The target is R-spondin 2, from Laurasiatheria.

Target sequence, possibly a single domain: MPEEVLRDFTENGCRIENCDSCFSKDFCTKCKVGFYLHRGRCFDECPDGFAPLDESMECVEGCEVGHWSEWGTCSRNNRTCGFKWGLETRTRQIVKKPAKDTIPCPTIAESRRCKMAMRHCPGGN

Starting nanobody, numbered sequentially like the target: QVQLQESGGGLVQAGGSLRLSCAASERLSSIQTIGWFRQAPGREREFLAQIRFIADSTYYAESVKDRTTISRDNAKNTVYLEMNNLNADDTGIYFCAAFARDSRNREVWNNYWGQGTQVTVSS

Every structure and every change in binding described here is a computer prediction, and none has been measured.

Round 1 changes Arg52 to Ser and Phe53 to Leu in CDR2, and Trp109 to Tyr in CDR3. Arg52 touches target Leu37 and forms a salt bridge with Glu58, Trp109 lies against target Lys30, and Phe53 has no lasting contact. The modelled interaction gets stronger, and this becomes the baseline. Ser52 hydrogen-bonds to Glu58, Leu53 and Tyr109 make no persistent contact, and binder Asn111 gains hydrogen bonds to target Ser21 and Thr29. These bonds may explain the gain, but no single substitution can be credited.

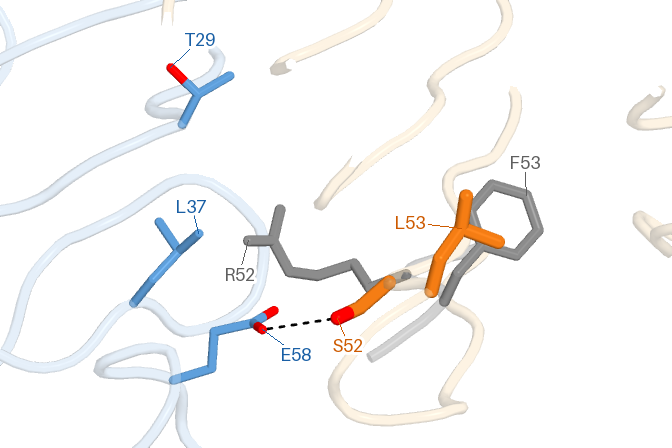
Arg52 to Ser and Phe53 to Leu near target Thr29, Leu37 and Glu58, with old side chains gray, new ones orange and target residues blue. Throughout, dashed lines are the polar contacts of just the one model drawn; only those that persist from model to model count as bonds in the text.

Round 2 tries Ala55 to Gly and Tyr59 to His in CDR2. Ala55 touches target Val60, and Tyr59 rests on target Phe27 and Arg39. The variant is predicted to bind far more weakly. The model cannot place it reliably, perhaps because glycine loosens the loop or the smaller, more polar histidine covers Phe27 poorly.

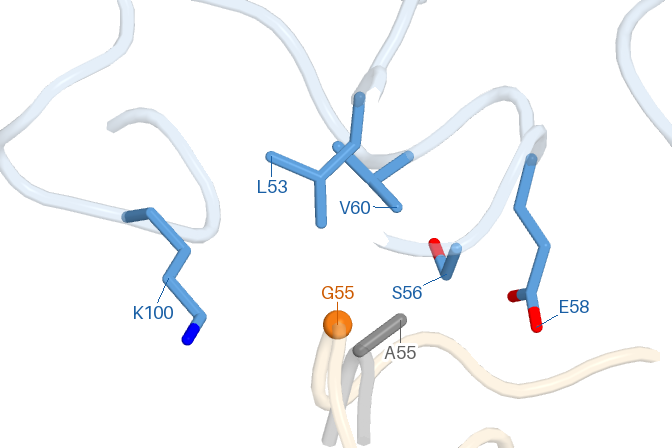
Ala55 to Gly near target Ser56, Glu58 and Val60.

Round 3 pairs Tyr59 to Trp with Phe99 to Leu. Tyr59 meets target Phe27 and Arg39, while Phe99, in CDR3, spans target Phe23, Thr29 and Lys30. The pair is predicted to be harmful. Trp59 keeps its partners and adds target Gly40, and binder Tyr109 reaches Lys30, but Leu99 retains only Thr29. Losing ring-to-ring contact with Phe23 is a plausible cost.

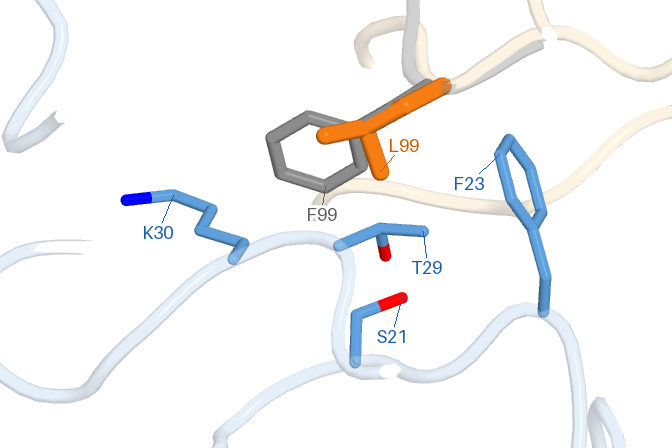
Phe99 to Leu near target Phe23, Thr29 and Lys30.

Round 4 changes Thr33 to Val in CDR1, and Ala97 to Val and Phe99 to Asn in CDR3. All three old residues touch target Phe23, with Phe99 also on Thr29 and Lys30. This is expected to be a weaker binder. The new residues all still reach Phe23, and Asn99 hydrogen-bonds to target Ser21. However, the nanobody shifts, and its Glu44 loses a salt bridge to target Lys25 while Arg45 and Gln50 leave target Phe9 and Phe27. Those losses may outweigh the new bond.

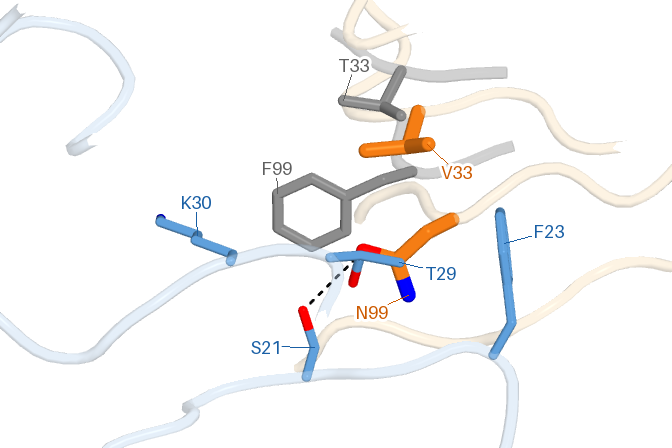
Phe99 to Asn and Thr33 to Val near target Ser21, Phe23 and Thr29.

In round 5, Tyr59 goes to Asp and Ala97 to Leu, altering the contacts with target Phe27 and Arg39 and with target Phe23, respectively. By the model, the result is much less likely to bind, and no dependable arrangement emerges. Aspartate could in principle pair with Arg39, but it offers Phe27 little nonpolar surface, and leucine may crowd Phe23.

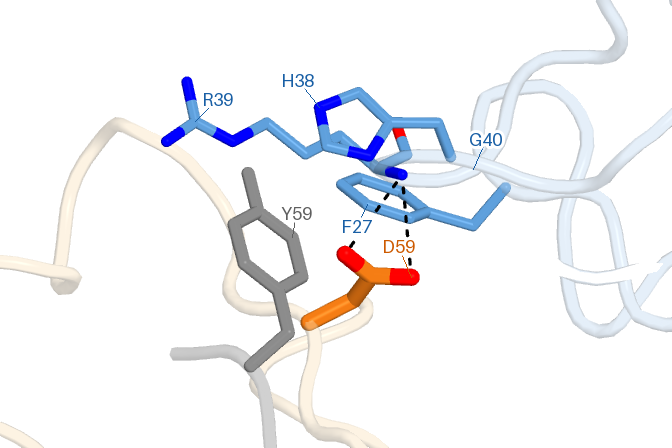
Tyr59 to Asp near target Phe27 and Arg39.

Round 6 combines Thr33 to Asp, Tyr59 to Pro and Phe99 to Ser. Together the old residues cover target Phe23, Phe27, Thr29, Lys30 and Arg39. The modelled interaction gets much weaker, leaving the binder's position uncertain. Removing two rings and adding a charge near Phe23 probably spoils the hydrophobic fit.

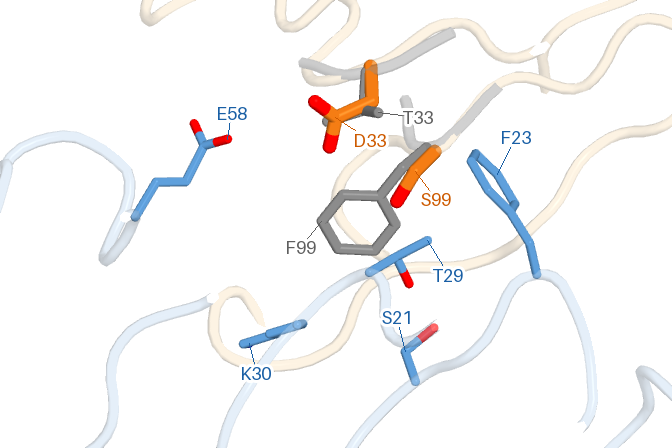
Phe99 to Ser and Thr33 to Asp, overlaid on the baseline pose near target Phe23, Thr29 and Lys30.

Round 7 makes Ile54 to Val, Phe99 to Ile and Asn111 to Ser. Ile54 touches target Glu55 and Ser56, with a backbone hydrogen bond to Lys100. Phe99 covers target Phe23, Thr29 and Lys30, and Asn111 touches Phe23 and hydrogen-bonds to target Ser21, Thr29 and the Cys22 backbone. The set is predicted to be very harmful. No convincing complex forms, possibly because three smaller side chains give up packing and hydrogen bonds at once.

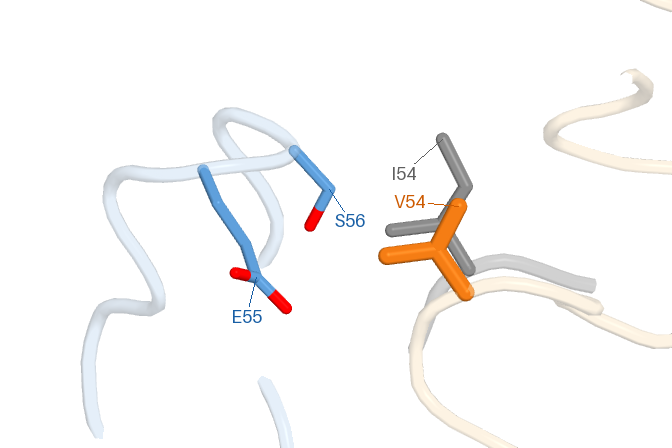
Ile54 to Val near target Glu55 and Ser56.

Round 8 brings Tyr59 to Arg and Ala97 to Ile. The tyrosine lies on target Phe27 and Arg39, the alanine on target Phe23. A far weaker binder is expected, and the model settles on no clear placement. Arg59 may be repelled by Arg39, and isoleucine may need more room than alanine leaves.

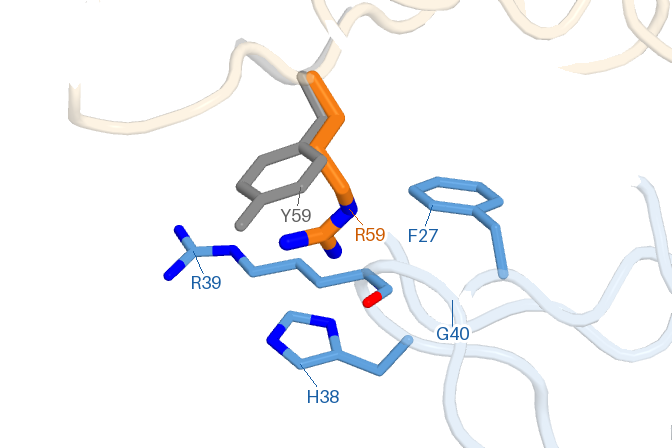
Tyr59 to Arg, overlaid on the baseline pose near target Phe27 and Arg39.

Round 9 changes Gln50 to Ser, Tyr59 to Leu and Phe99 to Leu. The first two, in CDR2, share target Phe27, with Tyr59 also on Arg39; Phe99 meets target Phe23, Thr29 and Lys30. The variant is predicted to bind more weakly. Ser50 falls out of contact, Leu59 keeps both partners, and Leu99 loses Lys30, which binder Tyr109 picks up. Binder Asn111 loses its bond to Thr29. The leucines reach much the same surface as the rings but probably fill it less well.

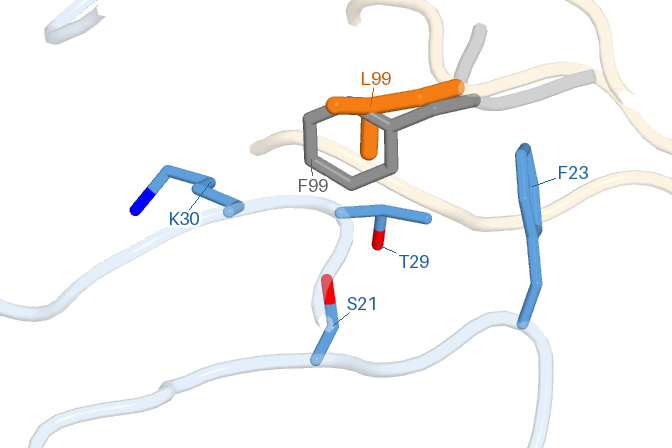
Phe99 to Leu near target Phe23, Thr29 and Lys30.

Round 10 tries Ala55 to Gly, Tyr59 to Ser and Phe99 to Thr. Ala55 touches target Val60, and the two rings cover target Phe27, Arg39, Phe23, Thr29 and Lys30. The modelled interaction gets weaker. In a shifted pose, the Gly55 backbone hydrogen-bonds to target Glu58 and Ser59 to the target Gly40 backbone, but Thr99 keeps only Phe23 and binder Glu44 loses its salt bridge. New polar bonds apparently do not repay these losses.

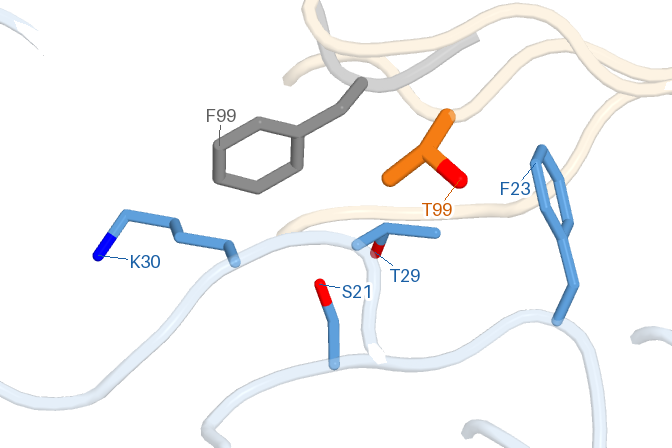
Phe99 to Thr near target Phe23, Thr29 and Lys30.

Round 11 takes Tyr59 to Leu and Phe99 to Ile, replacing the ring on target Phe27 and Arg39 and the one on target Phe23, Thr29 and Lys30. The model finds this far less likely to bind and cannot position it with confidence. Since Leu59 allowed a defined complex in round 9, suspicion falls on the shape of Ile99, although the variants also differ at position 50.

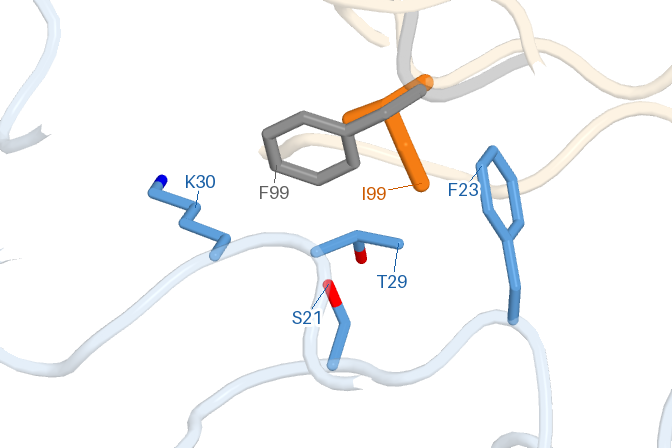
Phe99 to Ile near target Phe23, Thr29 and Lys30.

Round 12 changes Thr33 to Ile and Tyr109 back to Trp. Thr33 touches target Phe23, while Tyr109 has no lasting partner. The variant is predicted to bind more tightly and becomes the baseline. Ile33 contacts both Phe23 and target Thr29, and binder Gln32 gains a hydrogen bond to target Glu58. Trp109 makes no persistent contact, so fuller nonpolar packing at 33 is a plausible but unisolated cause.

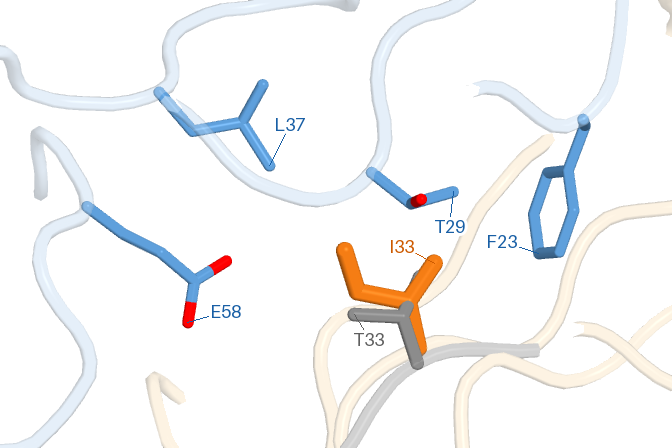
Thr33 to Ile near target Phe23 and Thr29.

Round 13 combines Ile33 to Val, Ile54 to Val and Tyr59 to Arg. Ile33 sits on target Phe23 and Thr29, Ile54 meets target Glu55, Ser56 and Lys100, and Tyr59 covers target Phe27 and Arg39. The combination is predicted to be very harmful. The nanobody docks differently: Val33 keeps only Phe23, Val54 loses contact, and Arg59 hydrogen-bonds to the target Cys22 backbone. As in round 8, charge repulsion from Arg39 may contribute.

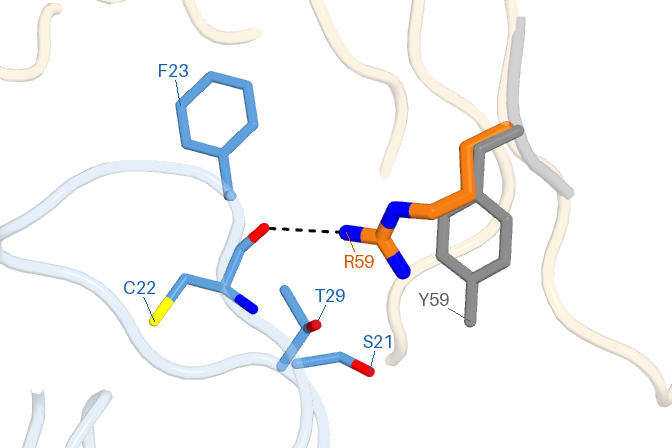
Tyr59 to Arg, with the old binder overlaid on the new pose near target Ser21, Cys22 and Phe23.

Round 14 makes Ile33 to Tyr and Ser52 to Pro. Ile33 contacts target Phe23 and Thr29, and Ser52 hydrogen-bonds to target Glu58. The modelled interaction gets far weaker, with no trustworthy docking. Tyrosine may be too bulky here, while proline cannot donate that hydrogen bond and may distort CDR2.

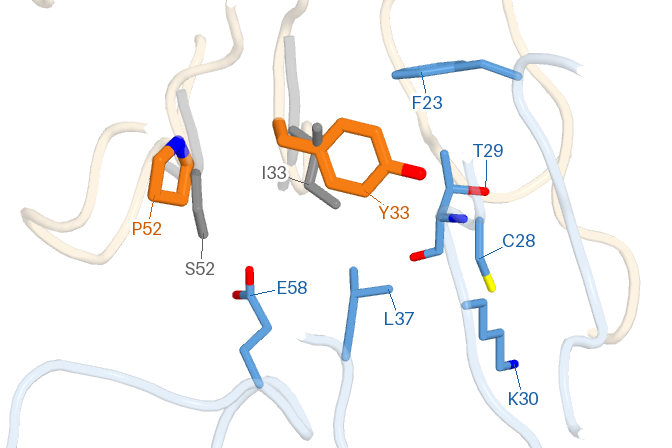
Ile33 to Tyr and Ser52 to Pro, overlaid on the baseline pose near target Phe23, Thr29 and Glu58.

Round 15 changes Gln32 to Tyr and Gly35 to Asn in CDR1, along with Ser52 to Thr. Gln32 and Ser52 hydrogen-bond to target Glu58, Gln32 also bonds to the target Ser56 backbone, and Gly35 grazes target Phe23. This is expected to be a stronger binder, and it is the new baseline. Tyr32 lies against target Glu55 and Ser56 and bonds to the Glu55 backbone, while Asn35 and Thr52 only brush the target. The pose shifts: binder Ile33 leaves Phe23 and Ile54 leaves Glu55 and Ser56, but framework Phe37 gains target Ser24 and Thr29, and framework Arg45 bonds to the Phe23 backbone. The benefit may come from this overall reseating.

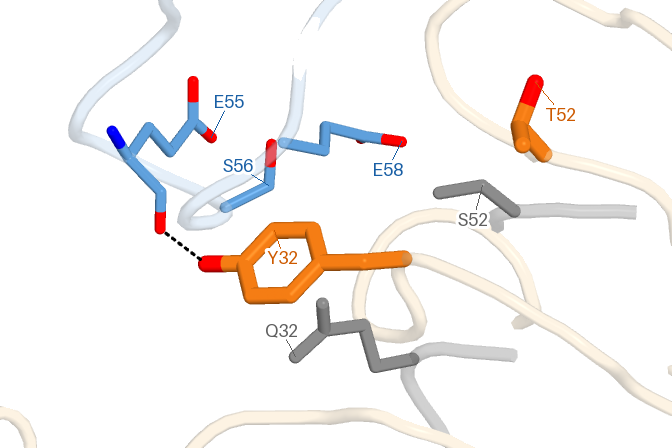
Gln32 to Tyr and Ser52 to Thr near target Glu55, Ser56 and Glu58.

Round 16 tries Thr52 to Asn and Asn111 to Ile. Thr52 just grazes target Glu58, whereas Asn111 hydrogen-bonds to both the backbone and side chain of target Thr29. The variant is predicted to bind much more weakly, and its placement is unresolved. Isoleucine's side chain cannot make those bonds, which is the likelier cause.

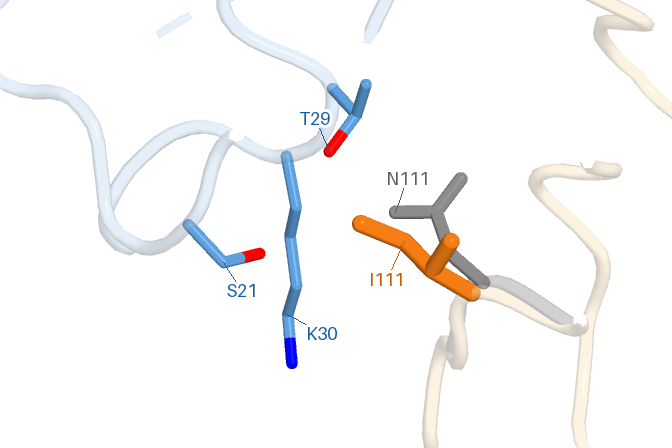
Asn111 to Ile, overlaid on the baseline pose near target Ser21, Thr29 and Lys30.

Round 17 changes Arg101 to Ala and Trp109 to Phe in CDR3. Both old residues hydrogen-bond to the target Glu55 backbone; Trp109 also touches target Glu55 and Met57 and makes a backbone bond to target Lys30. The pair is predicted to be harmless but no improvement, so the baseline stays. Both bonds to Glu55 disappear, yet Phe109 keeps the other contacts and adds target Ser56, and binder Ile33 reaches target Leu37. The extra packing may offset the lost bonds.

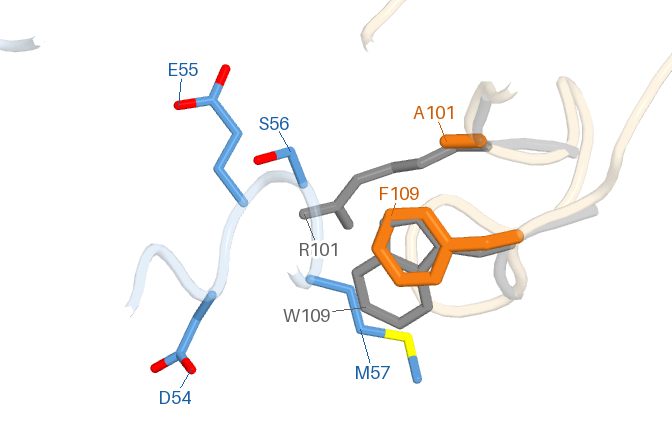
Trp109 to Phe and Arg101 to Ala near target Glu55, Ser56 and Met57.

The best design is that of round 15, which is predicted to bind far more tightly than the start and has a confidently modelled interface. It carries Gln32 to Tyr, Thr33 to Ile, Gly35 to Asn, Arg52 to Thr and Phe53 to Leu.

Final sequence: QVQLQESGGGLVQAGGSLRLSCAASERLSSIYIINWFRQAPGREREFLAQITLIADSTYYAESVKDRTTISRDNAKNTVYLEMNNLNADDTGIYFCAAFARDSRNREVWNNYWGQGTQVTVSS

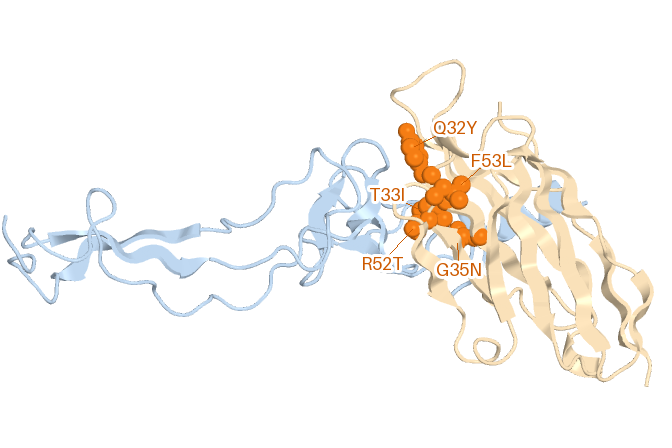
The whole final complex, with the target pale blue, the binder pale orange and side chains that differ from the start as orange spheres.

The predictions favor a binder that covers target Phe23 and Phe27 with aromatic side chains. Framework Phe37, Phe47, Phe95 and Trp113 do much of this, flanked by Arg45 against target Val5, Phe9 and Phe23 and by the salt bridge from Glu44 to target Lys25. In the loops, the model prefers Tyr59 on target Phe27 and Arg39, Phe99 on target Lys30, and the hydrogen-bonding amide of Asn111 at target Thr29. Every variant replacing one of these three fared worse, though always alongside other substitutions.

Gains came with a medium-sized nonpolar residue at 33, serine or threonine at 52, and tyrosine at 32 against target Glu55 and Ser56. Positions 101 and 109 appear more forgiving, at least with a ring kept at 109. The predictions argue against charged or smaller residues at 59, non-aromatic residues at 99 and, more tentatively, extra bulk at 97, aspartate or tyrosine at 33 and proline in CDR2.